Nanobody substitutions against a bacterial low-complexity protein

The target was a low-complexity protein from bacteria, or possibly one domain of it.

Target sequence: MSQNCPGCNLQGVDLGEASLMRANLAGANLSNAKLTRANLKWANLKGANLTGADLSGANLAGADLAGANLERANLTGANLEQTNLRGATIDGAIGLDLEKAIR

Starting nanobody: QVQLQESGGGVVGPGGSLRLACAFSGRTSSLEILAWFRQTPGEERDFVAAIFVDLNFTSYGDFVEGRFTITRDNAKNTVNLQMNFLKPEDTADYYCAASSTMSSIHKMDYWGQGTQVTVSS

Computed backbone of the complex, before any changes:
């Protein structure tokens, strides 16, 4: 029920270590959010604004980040296995390991 | 200026269910986050669940694994935690908490006194 927040304004919010597995956050504003070690497995983040977000250690396995803005995001240690990054903007992103992602 | 009172704790067997309630009183209209935390002796407090009031958006600690549900009852001025499929490792003191800002699930302004949940092994 309540993990359905497309387009939500979560700018700068600290959700570190939270489970957002399968959450619908399409188009959400998560710029500068702290998502350190958050569980985002299979989350819908299509078109989300993650500019400057701290995703270090986050689990993004299977998440859909198509068209998302990850400019300057910190992805150090993030799990990107099968993460859909088609069309995502990654300029200045830190620690991005694309080996297992879908582009 | 906000008081929180937990209830509903108790002893259950493995796989059992409990429903915790937290009643809010005082100046509650400014609250932005309502949450539950837990603590075992000798450990730091763990995040269990939160609801972002104006967004009606919830978040859970990863250990919850879909077993708990946080809900808000505006008519009763309560926030509740339905706990299903309880395991011995869920044994802890459970604390209701609230914040007047939406900035972090880890920084709460108000705390209840706690209610003990014991899951027998």
């Amino acid at each position: 029920m309540s993990q359905n927040c497309p387009g939500c304004n979560l700018q700068g919010v600290d959700l570190g270590e939270a489970s957002l597995m399968r959450a619908n956050l399409a188009g959400a504003n998560l710029s500068n959010a702290k998502l350190t070690r958050a569980n985002l497995k299979w989350a819908n983040l299509k078109g989300a604004n993650l500019t400057g977000a701290d995703l270090s250690g986050a689990n993004l396995a299977g998440a859909d980040l198509a068209g998302a803005n990850l400019e300057r995001a910190n992805l150090t240690g993030a799990n990107l296995e099968q993460t859909n990054l088609r069309g995502a903007t990654i300029d200045g992103a830190i620690g991005l390991d694309l080996e297992k992602a879908i582009r | 200026q906000v008081q929180l009172q937990e209830s509903g704790g108790g002893v259950v067997g493995p796989g059992g269910s409990l429903r915790l309630a937290c009643a809010f009183s005082g100046r509650t209209s400014s609250l932005e986050i309502l949450a539950w935390f837990r603590q075992t002796p000798g450990e730091e407090r763990d995040f269990v669940a939160a609801i972002f009031v104006d967004l009606n958006f919830t978040s859970y600690g990863d250990f919850v694994e879909g077993r708990f549900t946080i809900t808000r009852d505006n008519a009763k001025n309560t926030v509740n935690l339905q706990m299903n499929f309880l395991k011995p490792e869920d044994t802890a003191d459970y604390y209701c908490a609230a914040s007047s800002t939406m900035s972090s699930i880890h920084k709460m302004d108000y705390w209840g006194q706690g209610t003990q949940v014991t899951v027998s092994s």

The site lay in loops near the target's N-terminus, mainly between S2 and L25, with N39 contributing. Binder CDR2 residues F52, L55 and F57 met a largely hydrophobic patch, CDR3 hydrogen-bonded to target D14 and G16, and framework Y60 and D62 bonded to target S19 and N39. Numbering is sequential along each chain, not by an antibody scheme.

All structures and binding effects here came from computation rather than measurement. Each step made substitutions in the incumbent, the best binder so far, and was compared with it.

The binder bearing T58->A + S103->Q was predicted to outperform the starting design, and became the incumbent. In CDR2, A58 kept threonine's backbone hydrogen bond with target S2 and added one to Q3, while binder L55 gained contact with target C8. In CDR3, Q103 kept the backbone bond with target D14. The smaller alanine may have let CDR2 settle closer, though neither substitution was tested alone.

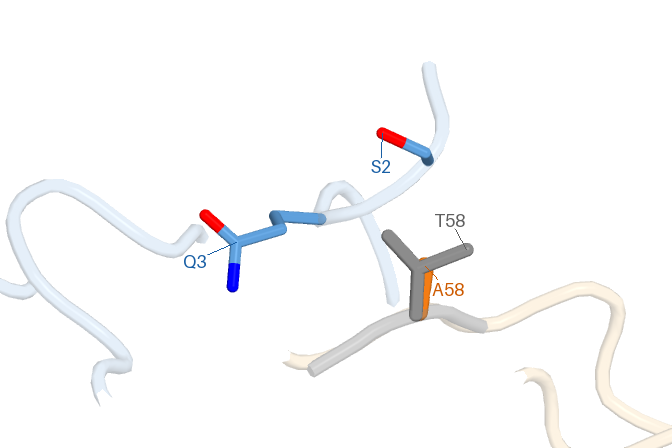
T58->A beside target S2 and Q3, with the old side chain gray, the new one orange and target residues blue. Throughout, dashed lines are the polar contacts of just the one model drawn; the description keeps to bonds found in a majority of the models.

I'd call Q103->Y + M108->F a predicted loser. Y103 still bonded to target D14 through its backbone, and CDR3 position 108 made no lasting contact with either side chain. The aromatic rings thus added no new partners, and binder L55 lost target C8.

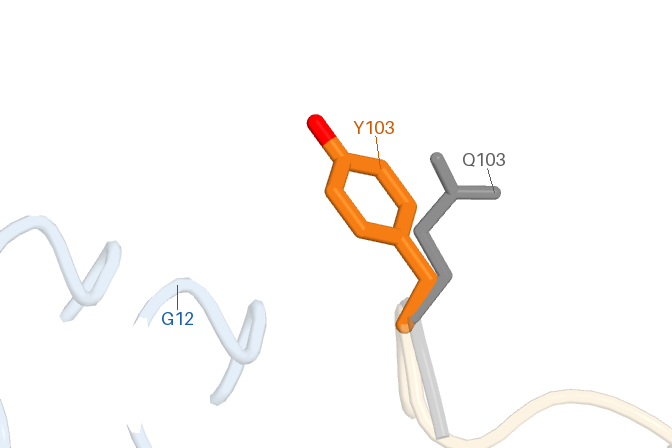
Q103->Y near target G12.

If I had to sum up the prediction for F57->I + A58->H, it would be much worse. The variant could not be placed reliably on the target. F57 had nestled among target Q3, C5, L10, L20 and L25, a space isoleucine probably could not fill, and histidine may have crowded target S2 and Q3.

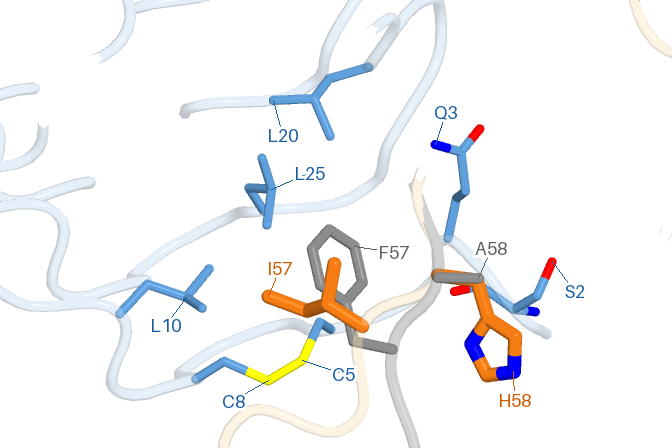
F57->I + A58->H laid onto the earlier design's pose, with target S2, Q3, C5, L10, L20 and L25.

The binder bearing L55->E + M102->P + M108->Y underperformed the incumbent in the prediction. E55 kept leucine's contacts with target C5 and C8 but lost L10. In CDR3, M102 had grazed target N9, L10 and V13, whereas proline grazed only V13, and Y108 found no steady partner. Reduced hydrophobic cover may have mattered, but no single substitution could be blamed.

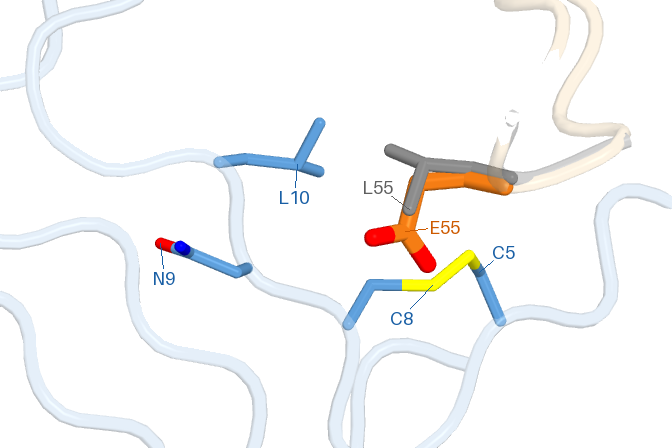
L55->E with target C5, C8, N9 and L10.

I'd call F52->A + F57->Y + S59->E a heavy loser for predicted binding. No dependable binding geometry emerged. Alanine removed the ring that had covered target V13 and L15, tyrosine brought a hydroxyl toward the target's leucines, and glutamate put a charge where serine had skirted L15 and L20. Any of these could have disrupted the nonpolar contact.

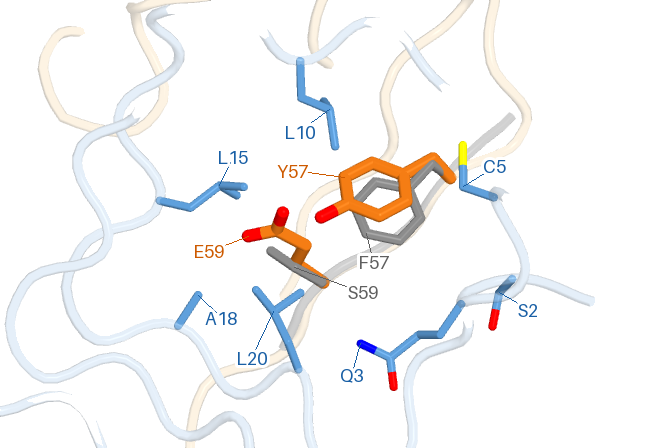
F57->Y + S59->E laid onto the earlier design's pose, with target Q3, C5, L10, L15 and L20.

In a word, the prediction for L55->E + S59->P was better, and both were carried forward. E55 gave up target C5 and L10 but lay against C8 and N9, hydrogen-bonding to the N9 backbone. P59 turned serine's glancing contacts into a firm one with target L15, plausibly because its ring is rigid and nonpolar. L55->E had also been in a losing step, so its value may have depended on its partners.

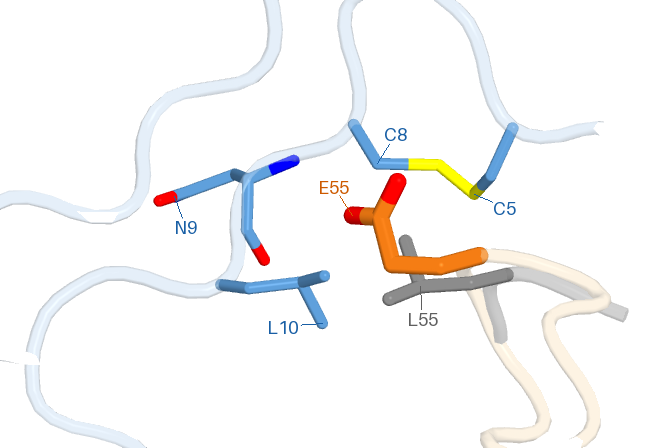
L55->E beside target C5, C8, N9 and L10.

The binder bearing E32->Q + M102->P was predicted to perform like the incumbent, which stayed in place. CDR1 position 32 had no regular contact before or after. P102 again brushed only target V13, and binder F52 lost target L10. Methionine at 102 therefore appeared dispensable here.

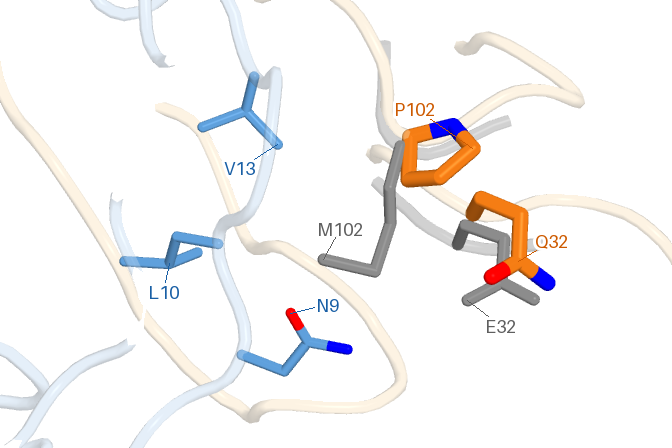
M102->P + E32->Q, with target N9, L10 and V13.

I'd call E55->N + P59->S + M102->P a predicted loser by a wide margin. The shorter N55 lost the bond to target N9, and S59 only skimmed L15. P102 again grazed V13 and binder F52 lost L10, while binder D62 gained contact with target N39. Since M102->P had just been tolerated, the CDR2 substitutions were the likelier cause.

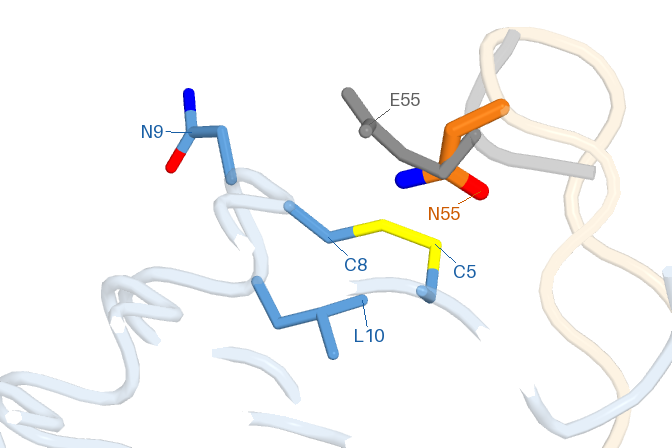
E55->N with target C5, C8, N9 and L10.

Summed up in a word, F52->V + E55->M + Q103->G was computed to be worse. Valine kept none of phenylalanine's hold on target L10, V13 and L15, methionine lost the bond to N9, and binder P59 slipped off L15. G103 retained its backbone bond with target D14. A new bond from binder N56 to the target N4 backbone apparently could not compensate.

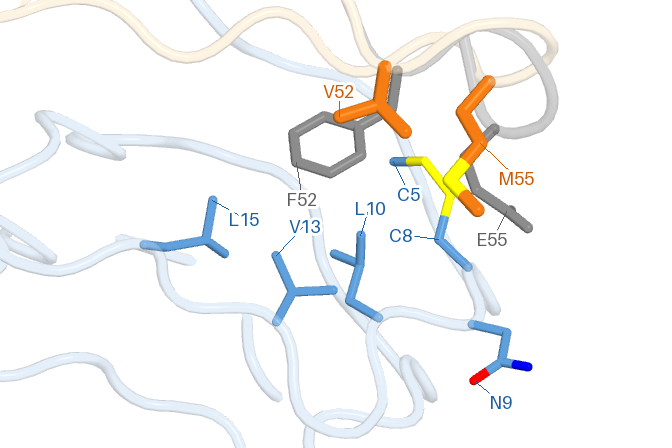
E55->M + F52->V, with target C8, N9, L10, V13 and L15.

The binder bearing P59->S + M102->R was predicted to underperform the incumbent. R102 gained a hydrogen bond to the target N9 backbone, but binder E55 no longer rested against N9, and serine again loosened the contact with L15. The new polar bond seemed a poor trade for that close fit.

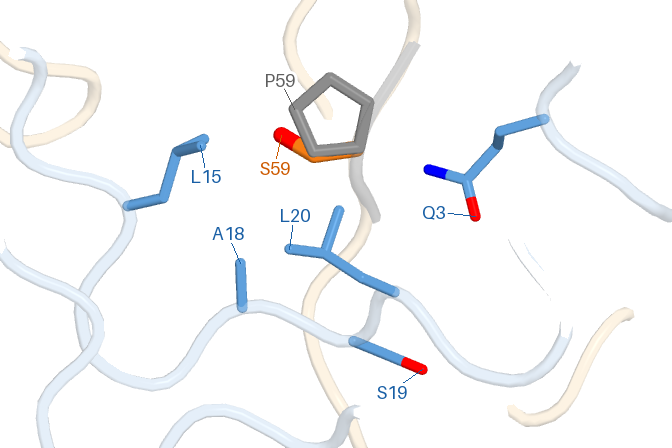
P59->S with target Q3, L15, A18, S19 and L20.

I'd call P59->T + S104->D a large predicted loss. T59 kept target L15, added A18 and bonded to the S19 backbone. However, D104 placed a negative charge next to target D14, where serine had been neutral. Repulsion was the likely problem, although losing proline could also have contributed.

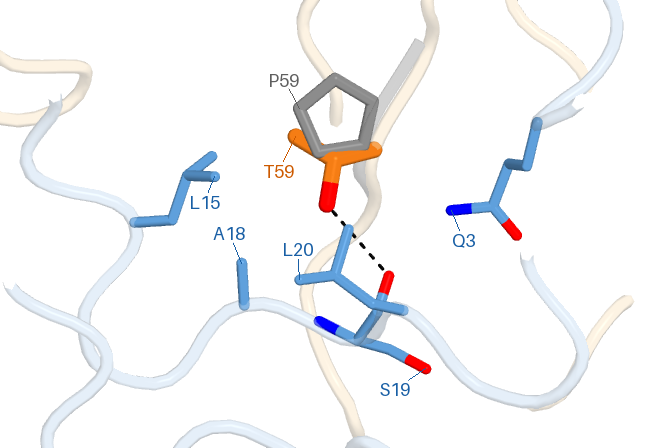
P59->T with target L15, A18, S19 and L20.

My summary of F52->W + P59->G would be far worse, as modelled. Tryptophan kept target V13 and L15 but lost L10, and glycine lost L15. Binder I105 also lost both its backbone bond with target D14 and its contact with L15. The larger ring or the looser backbone may have displaced CDR3.

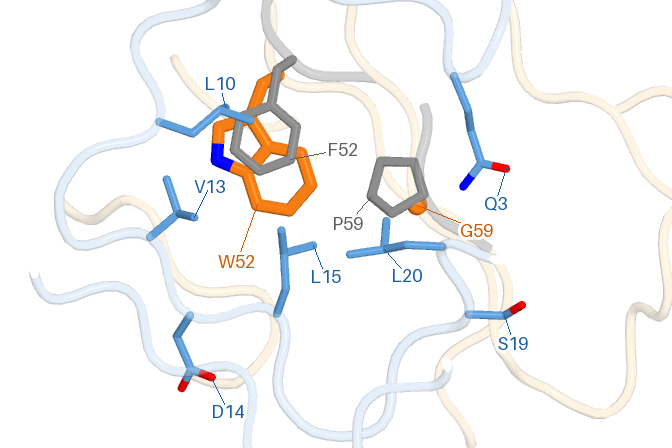
F52->W + P59->G, with target L10, V13, D14 and L15.

The binder bearing I33->L + A58->I + P59->S fell far below the incumbent in the prediction, and its position on the target was uncertain. CDR1 residue I33 had made no steady contact, and A58 by then only grazed target Q3. Branched isoleucine may have been too bulky at 58, while serine removed the proline that had met target L15.

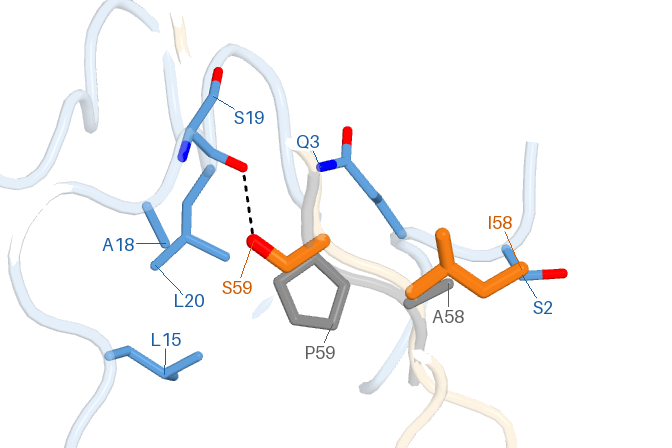
P59->S + A58->I, with target S2, Q3, L15 and L20.

I'd call F52->S + F57->R + S104->F a major loser for expected binding. The model found no convincing arrangement. Both CDR2 rings over the hydrophobic patch had given way to polar or charged groups, and a large ring replaced the serine beside target D14, so several causes were plausible.

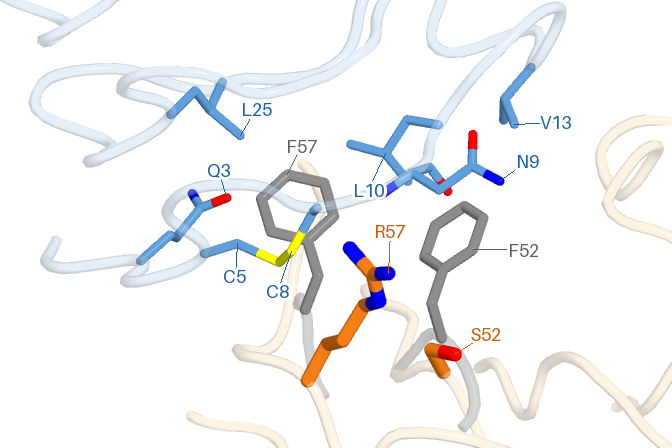
F57->R + F52->S laid onto the earlier design's pose, with target C5, L10, V13 and L25.

Put briefly, Q103->K + S104->T + I105->F was predicted to be much worse. Again there was no trustworthy placement. This CDR3 stretch had held target D14 through backbone bonds, with I105 against L15. Extra bulk at 104 and 105 may have spoiled that close approach, whatever attraction lysine offered D14.

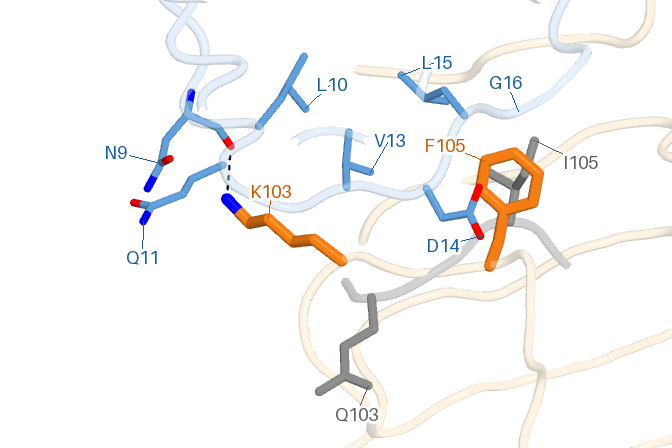
I105->F + Q103->K, with target V13, D14, L15 and G16.

The binder bearing E32->Q + I33->L + N56->G was predicted to outperform the incumbent, and replaced it. Neither CDR1 position engaged the target before or after. G56 just brushed target S2, where asparagine had no steady contact, and binder E55 lost its close fit against N9 while keeping the hydrogen bond. These contacts did not explain the gain, though glycine may have relaxed the CDR2 loop.

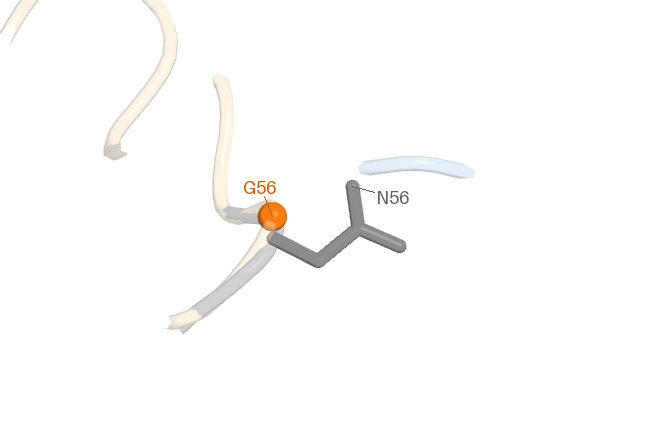
N56->G, with no target residue close enough to be drawn.

That design was the overall best, with a confidently modelled interface and predicted binding far better than the start. It carried E32->Q, I33->L, L55->E, N56->G, T58->A, S59->P and S103->Q.

Final sequence: QVQLQESGGGVVGPGGSLRLACAFSGRTSSLQLLAWFRQTPGEERDFVAAIFVDEGFAPYGDFVEGRFTITRDNAKNTVNLQMNFLKPEDTADYYCAASSTMQSIHKMDYWGQGTQVTVSS

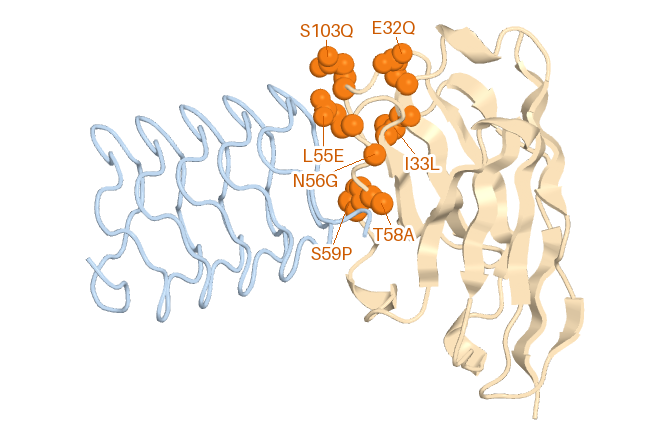
The final complex, with the target pale blue, the binder pale orange and side chains that differ from the start as orange spheres.

The predictions favored a nonpolar CDR2 face: binder F52 over target L10, V13 and L15, F57 among C5, L10, L15, L20 and L25, and P59 against L15. Every variant replacing one of these fared worse, though always with other substitutions present. At the edge, they favored glutamate at 55, reaching the target N9 backbone, and a small residue at 58.

In CDR3, they favored keeping the backbone of 103 and 105 bonded to target D14, with a small, neutral serine at 104 and isoleucine at 105 against L15. Binder Y60, D62 and H106 supplied further hydrogen bonds but were never varied. The changes to avoid were shrinking, enlarging or adding polarity to either phenylalanine, adding bulk at 58, 104 or 105, and placing a negative charge beside target D14.